We started from a nanobody modelled against L-malyl-CoA/beta-methylmalyl-CoA lyase (citE1) of Haloarcula marismortui. Every structure and effect on binding here was a computed estimate, plausible but never measured.

The target: MTRLCRTFQTAPAAIPNDNSAKFLVSGLTSKGFQAPDWLVPDIEDGTAPSMKDEAVDNIIEHIPDHADDFAGDILPRVEWAYDDANARERGIEQVTRLAEAVGEELDGFVFPKVGRLDDVRDAAGVIADAERDAGLPEGTLEMAIILETAPGRSDLREICQYATDSRLSGLVFGPVDYTAELGGRTLDGERPRWDGLLEALSNETSAADIVAIGGPFDQLFHERAGVTYYNAEGYADQVAYEATIGIDGSWSLHPKQTEQANRIHMPTVEEMERDLHKIESFNEAKREGTGAVVVDGQMVDEATYKNFANTVKTVRAIDETHPAQTEAYYDDDLLARARDVELIFG

The starting nanobody: QVQLQESGGGLVQPGGSLRLSCAASGFTFDRYEMSWVRQAPGEGREWVSYITESGSTIYYADSVKGRFTIARDNVKNTLYLLMDSLKSDDTAVYYCARGFSVFARGTYKYGFDVWGQGTQVTVSS

Backbone model:
């Protein structure tokens, strides 16, 4: 099954502003392609230490006002760290408070700075305890983690294997904290290249049928002659690379980045046309009793059919959550075919 | 569909005044910080003034402080720049620019994603 997460948009849950919930509410009310698949109200690195309690208060206040109109999933990022008992204690309190007050409106939690598998199990236990205390059915709240520590990287395979029958549904890369833990450096303005890690993340999450999400792109603006410009091309390049290597979604710091990432992660019109044609041709041949068929010079069998089916499953998942996006992106005829075609093999 | 359209530029003598307007459409105007940016002949763009969504915070470049006033009307979706005591150095194309900010790791980062076509201001005797 495809878990939809083209975009993982963090939004500080409190900022030093007359409207401290400004970015949280902006994320909750974004429309069209600016609406993220996952909104992440951020209590952790996005919120100043003195404002953590206000961040929790803002989530409790604003989620009920907007959750019914928000199509995506809402997963707050709480405090946590594998090597900091005080951060863990604050995180436990945050999960407990949020599950009690707004657990029916939330879809889960994001845990940063996780360590080895045992630490991931501990985090999942915190959610389980909070569900029971809040009277929520077991498994109501899912978990995503940020892979940004050396111990977490070392246990990547084991953590993904744990996900196959647990609440863990996604792994997110955190390059800034990861680089810092390894003692890495930025030389001559070059960002560290973590291509090998991203490839391993794509591989291990795919083996476990969970989502992989790339790290944030913090070169948000470039400057020329004292004026700053949004760096649309830089973000688009990173998102395109992530999609190329099989990363399912991209980290977004703002609805503008969300719009770019949502669009780039859409199956293209050409991909849809191609894959639907092969599915439709195979289905017709199967009704006539043939087990494999040649379409446009290519043999289509059960294995290759599943590749084409993945395109349709992805579009259906987007369409179910964000029909306005699919209706704007695809022609009416093409979308109707994607909605209606029978998927004989999954 | 997001559009910014400037007007009100023209030719004025030194010491004169002009009022620039920028009509915004295709987006929720009062959710965006706005700026004026100018470009003199043969030069790069120079930021002039900034105003927050509500108008509660305003900044000016040193070169225009005390002479220029930025304002916005969130009912009419219009941004203004009142320019007084104009000098020949103020000759430029003036752009209305939509910005946005990101708060990350304890700091604001700010920049521009939508620009108007510009309006020419010429200060000449």
């Amino acid at each position: 099954m495809t878990r939809l997460c083209r975009t993982f948009q963090t939004a500080p849950a409190a900022i030093p502003n007359d409207n401290s919930a400004k970015f949280l509410v902006s994320g909750l009310t974004s429309k069209g392609f600016q609406a993220p698949d996952w909104l992440v109200p951020d209590i952790e690195d996005g919120t100043a230490p003195s404002m953590k309690d206000e961040a929790v208060d803002n989530i409790i206040e604003h989620i009920p006002d907007h959750a019914d109109d928000f199509a995506g999933d809402i997963l707050p990022r709480v405090e946590w760290a594998y090597d900091d008992a005080n951060a863990r204690e604050r995180g436990i309190e945050q999960v407990t408070r949020l599950a009690e007050a707004v657990g029916e409106e939330l879809d889960g939690f994001v845990f940063p700075k996780v360590g080895r598998l045992d630490d991931v199990r501990d985090a999942a236990g915190v959610i389980a305890d909070a569900e029971r205390d809040a009277g929520l059915p077991e498994g109501t709240l899912e978990m995503a983690i940020i892979l940004e520590t050396a111990p977490g990287r070392s246990d990547l395979r084991e953590i993904c294997q744990y996900a196959t029958d647990s609440r863990l549904s996604g792994l997110v890369f955190g390059p800034v904290d990861y680089t810092a833990e390894l003692g890495g450096r930025t030389l001559d303005g070059e960002r560290p290249r973590w291509d090998g890690l991203l490839e391993a993340l794509s591989n291990e999450t795919s083996a476990a049928d969970i989502v992989a999400i790339g790290g944030p792109f913090d070169q948000l603006f470039h400057e020329r002659a004292g004026v700053t410009y949004y760096n649309a091309e830089g973000y688009a390049d990173q998102v395109a690379y992530e999609a190329t290597i099989g990363i399912d979604g991209s980290w977004s710091l703002h609805p503008k980045q969300t719009e770019q990432a949502n669009r780039i992660h859409m199956p293209t019109v050409e991909e849809m046309e191609r894959d639907l044609h092969k599915i439709e041709s195979f289905n017709e041949a199967k009704r006539e009793g043939t087990g494999a068929v040649v379409v446009d010079g290519q043999m289509v069998d059960e294995a290759t059919y599943k590749n084409f089916a993945n395109t349709v499953k992805t579009v259906r998942a987007i369409d179910e959550t964000h029909p306005a996006q699919t209706e704007a992106y695809y022609d009416d005829d093409l979308l109707a075919r994607a909605r209606d075609v029978e998927l004989i093999f999954g | 569909q997001v559009q910014l359209q400037e007007s009100g530029g023209g030719l004025v003598q030194p010491g004169g005044s002009l009022r620039l307007s920028c009509a915004a459409s295709g987006f929720t105007f009062d959710r965006y910080e706005m700026s004026w940016v100018r470009q003199a002949p043969g030069e790069g763009r120079e930021w002039v003034s900034y105003i927050t969504e509500s108008g509660s915070t305003i900044y000016y470049a040193d070169s225009v402080k005390g002479r220029f006033t930025i304002a916005r009307d969130n009912v009419k979706n219009t941004l203004y720049l009142l320019m007084d005591s104009l000098k020949s150095d103020d000759t430029a194309v003036y752009y209305c620019a939509r910005g946005f900010s990101v708060f990350a790791r304890g700091t604001y980062k700010y920049g521009f994603d939508v620009w108007g076509q510009g309006t020419q201001v010429t200060v000449s005797s």

Numbering ran sequentially along each chain, without an antibody scheme. The nanobody sat mainly on its CDR3 loop, with F100 against target F221, Y230, H254 and K256, and F103 against target P12, I15, P16 and F23. Further along, the loop's backbone paired with target T228 and Y230. Around it, binder R31 hydrogen-bonded to target T29, binder E33 and E53 formed salt bridges with target K22, and framework W115 lay on target V227 and Y229.

Each mutant was compared with the parent sequence, meaning the best design up to that point.

## R105I

In CDR3, R105 formed a salt bridge with target D45. Changing it to isoleucine was predicted to impair binding, and arginine stayed. The isoleucine rested against target D218, while binder V102 picked up target L253. A greasy side chain was probably a poor replacement for a positive charge among these acidic residues.

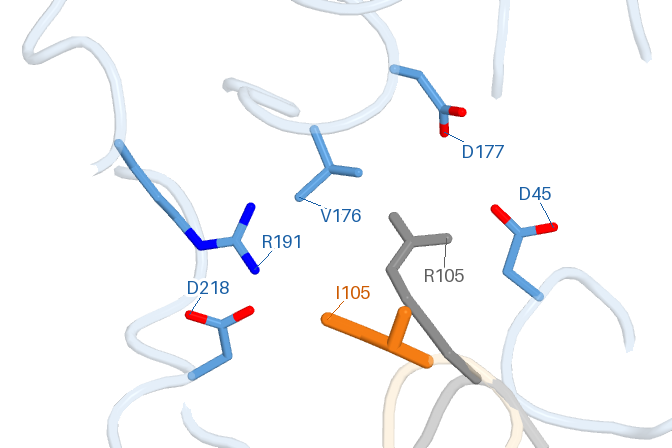
R105I, with the old side chain in gray, the new one in orange, and target residues including D45 and D218 in blue. Here and below, any dashes link polar atoms that lie close in one sampled model; the text goes by what most predictions agree on, which may be fewer bonds.

## G111V

Binder G111, which only grazed target F221 and T228, became valine. The calculation strongly disfavored this mutant and could not place it reliably on the target. Glycine may have been needed for its small size or its backbone freedom, since its neighbors made backbone hydrogen bonds to the target.

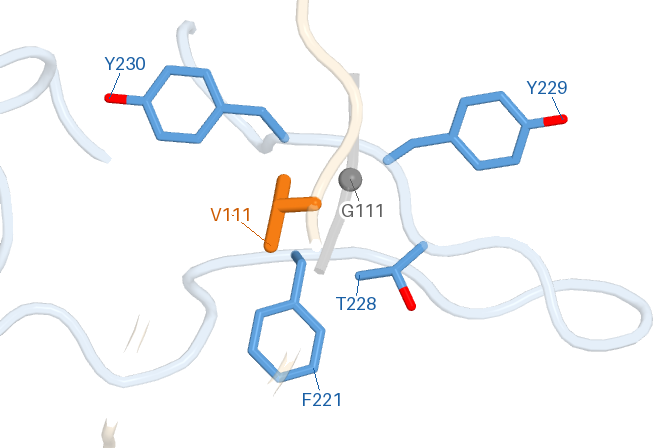
G111V beside target F221, T228, Y229 and Y230.

## A104K

A104 in CDR3 had no consistent contact with the target. With lysine there, the design ranked about level with the parent sequence, so the mutation was not kept. The lysine did form a salt bridge with target D218, but binder F103 lost target P12 and binder K109 lost target L220. Apparently the new charge pair brought no net benefit.

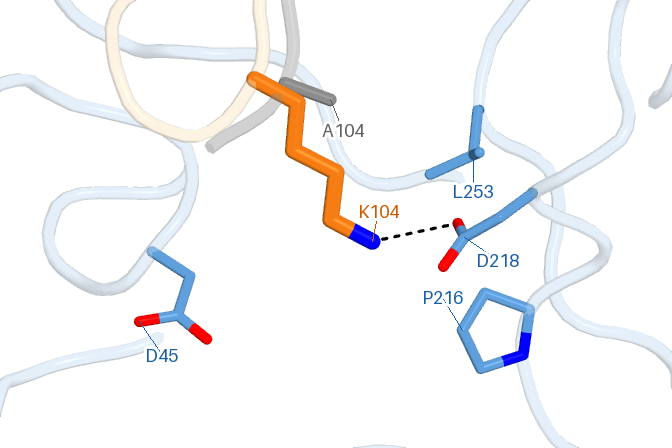
A104K with target D45, P216, D218 and L253.

## A104R

The same unengaged alanine was then changed to arginine. This was predicted to improve binding, and the mutant became the parent sequence. R104 paired with target D218 and lay against target L253. Binder R105 switched from target D45 to D218, binder R31 gained hydrogen bonds to target S26 and S30, and binder K109 lost target L220. Since lysine had also reached D218, the gain may have owed more to local fit or these wider adjustments than to charge.

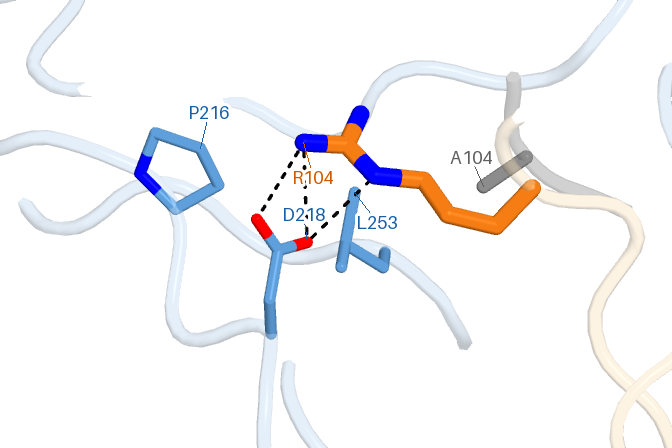
A104R with target P216, D218 and L253.

## F112Q

Late in CDR3, F112 laid its ring on target V227 while its backbone paired with target T228 and Y230. Glutamine left predicted binding essentially unchanged and was not adopted. The backbone pairing survived, and framework R45 took up the contact with target V227, amid other scattered gains and losses. The ring therefore seemed dispensable.

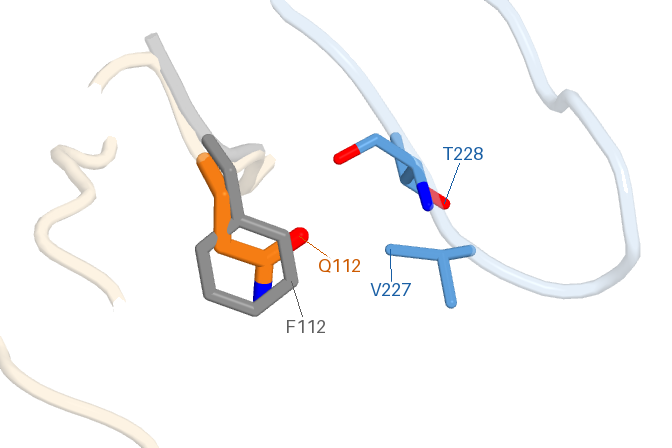
F112Q next to target V227 and T228.

## F112W

Next, that phenylalanine on target V227 became tryptophan. The mutant ranked far lower and was dropped. W112 leaned on target T228 and kept that backbone bond, but lost the one to target Y230. Binder R31 also lost hydrogen bonds to target S26 and T29. Although new contacts appeared elsewhere, the bulkier ring probably pried the paired backbones partly apart.

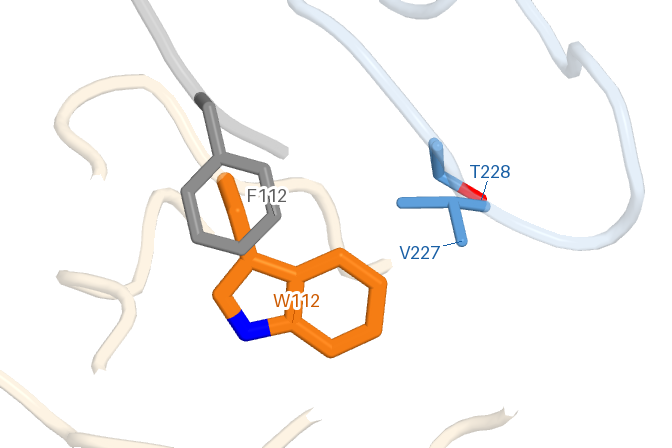
F112W next to target V227 and T228.

## F112M

Methionine was also tried in place of F112 and its contact with target V227. The calculation favored it, and it joined A104R in the parent sequence. M112 preserved the backbone pairing with target T228 and Y230 but added no contact, and binder R31 lost hydrogen bonds to target S26 and S30. The contacts thus did not explain the gain, though a flexible, nonpolar side chain may have fitted more easily beside the paired backbones.

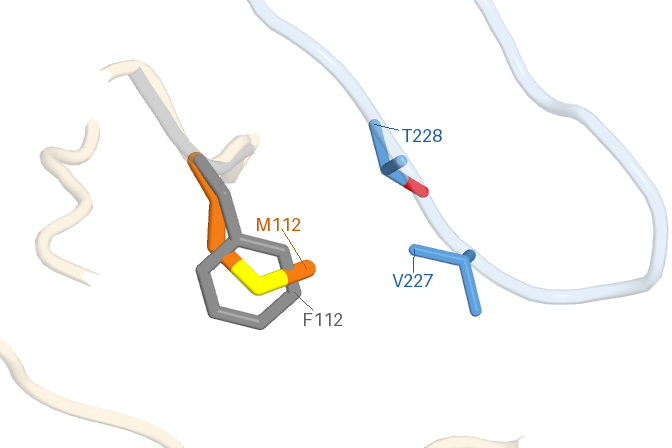
F112M next to target V227 and T228.

## F100Y

F100 in CDR3 nestled among target F221, Y230, H254 and K256. Mutation to tyrosine, which adds only a hydroxyl, was predicted to weaken binding greatly, and phenylalanine remained. No dependable bound arrangement emerged. Perhaps this largely aromatic pocket had neither room nor a hydrogen-bonding partner for the extra group.

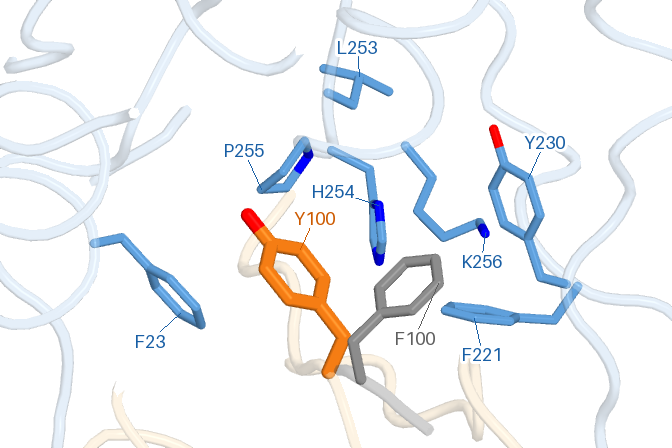
F100Y among target residues including F221, Y230, H254 and K256.

## Y108S

In the parent sequence, Y108 of CDR3 rested on target I15 and hydrogen-bonded to the backbone of target P16. The serine mutant ranked much lower, with its position on the target uncertain, and was set aside. Serine has a hydroxyl too, but it presumably could neither reach as far nor cover the isoleucine as the ring had.

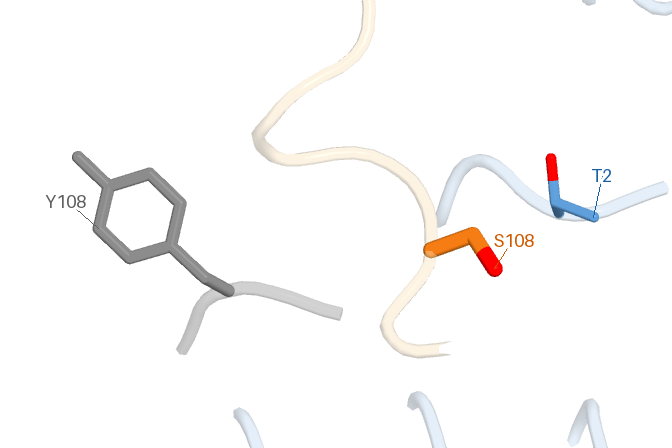
Y108S, with the parent binder overlaid on the mutant's pose and target T2 drawn.

## D113S

D113 in CDR3 lay against target Y230 and K256, forming a salt bridge with the lysine. Serine here was predicted to impair binding severely, so aspartate stayed. The modelled complex was too uncertain to read contacts from. Because binder R98 also sat near target K256, removing the acid may have both broken a salt bridge and left like charges facing each other.

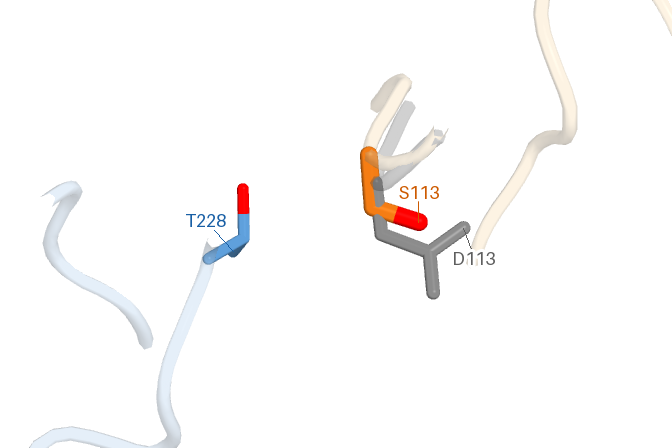
D113S, with the parent binder overlaid on the mutant's pose and target T228 drawn.

## Y32W

Over in CDR1, Y32 hydrogen-bonded to target Q34. Replacing it with tryptophan was predicted to strengthen binding, and the mutation was carried forward. W32 gave up that bond and settled against target H254 and K256, while binder R31 regained its bonds to target S26 and S30. The broader ring likely extended the packed patch around binder F100.

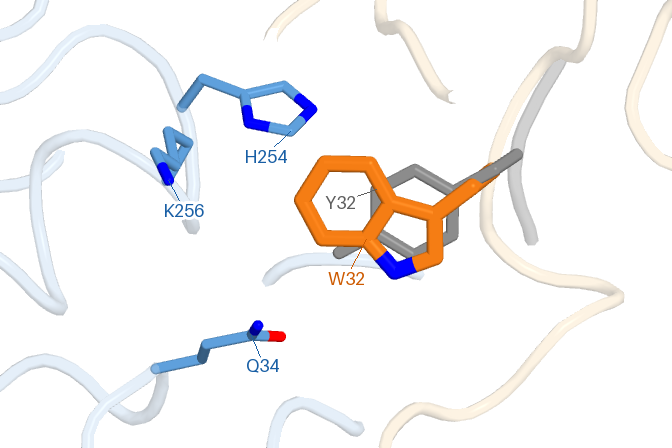
Y32W with target Q34, H254 and K256.

## F100W

Binder F100, still surrounded by target F221, Y230, H254 and K256, was changed to tryptophan. This was heavily disfavored by the calculation, leaving the parent sequence as it was. The new ring touched the same residues, but among other shifts, binder W32 and D113 lost their packing against target K256. Taken with the tyrosine result, this suggested a pocket where anything larger than phenylalanine crowded its neighbors.

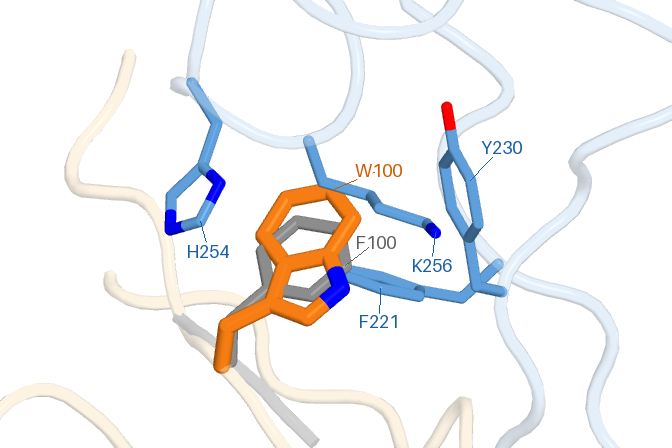
F100W among target F221, Y230, H254 and K256.

## R104V

By now, binder R104 lay along target P216 and L253 and paired with target D218. A valine mutant ranked about the same, so arginine was retained. Valine merely brushed target L220, and binder Y110 lost its backbone bond to target T228. The contacts did not explain why these losses cost so little, but the salt bridge again looked unnecessary.

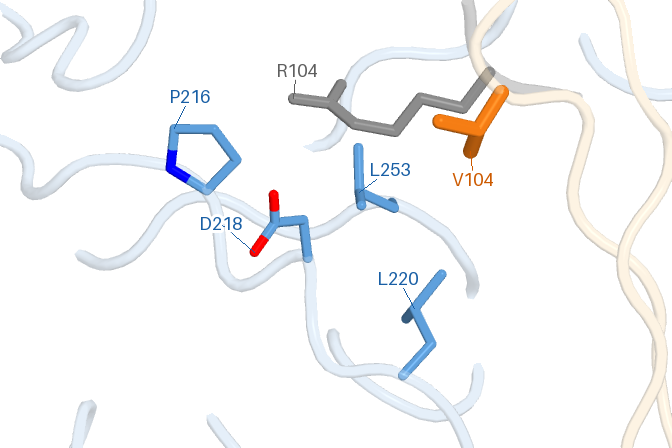
R104V with target P216, D218, L220 and L253.

## V102T

V102 in CDR3 sat against target L220 and L253. Threonine, similar in shape but polar, was predicted to weaken binding and was not kept. It held on to L220 but lost L253, and new contacts from binder R105 and Y108 to target D45 and P16, respectively, did not compensate. The leucines probably suited a methyl group better than a hydroxyl.

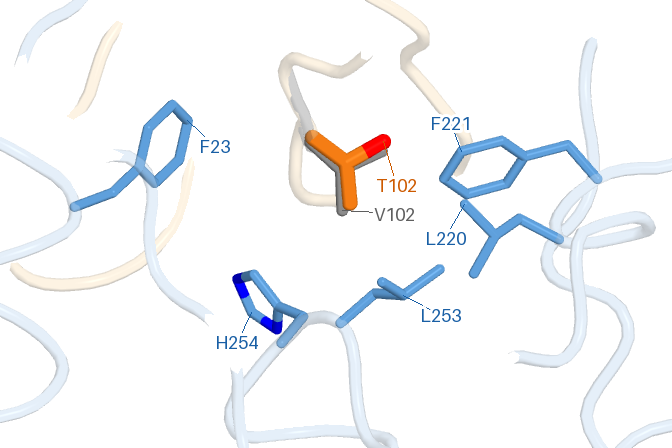
V102T among target residues including L220, F221 and L253.

## The resulting design

The highest-ranked design was Y32W+A104R+F112M. It ranked far above the start, and its interface was predicted with confidence.

Its sequence: QVQLQESGGGLVQPGGSLRLSCAASGFTFDRWEMSWVRQAPGEGREWVSYITESGSTIYYADSVKGRFTIARDNVKNTLYLLMDSLKSDDTAVYYCARGFSVFRRGTYKYGMDVWGQGTQVTVSS

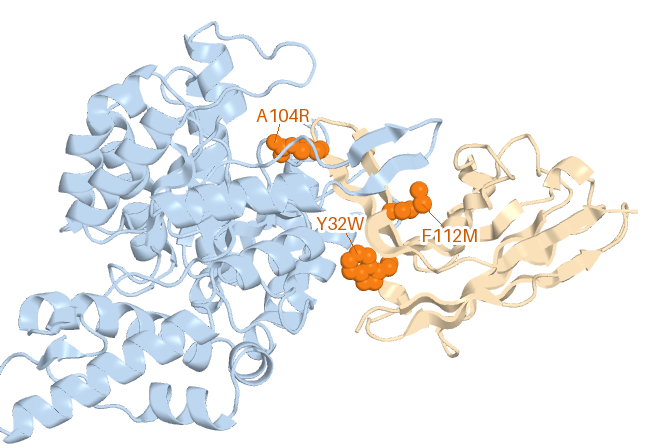
The whole final complex, with the target in pale blue, the binder in pale orange, and the side chains of Y32W+A104R+F112M as orange spheres.

So what did this target want from a binder? The predictions favored a closely fitted CDR3: phenylalanine at 100 in the aromatic pocket, nonpolar valine at 102 against the target's leucines, tyrosine at 108 reaching target I15 and P16, and aspartate at 113 opposite target K256. They also favored glycine at 111 and methionine at 112, where the backbone paired with target T228 and Y230, and a broad tryptophan at CDR1 position 32 against target H254 and K256.

Near the target's acidic residues, arginine was preferred to isoleucine at binder position 105 and to alanine at 104, although valine did about as well as arginine at 104. What the predictions argued against was extra bulk at binder positions 100, 111 and 112, a polar group at 102, and trimming 108 or 113 to serine.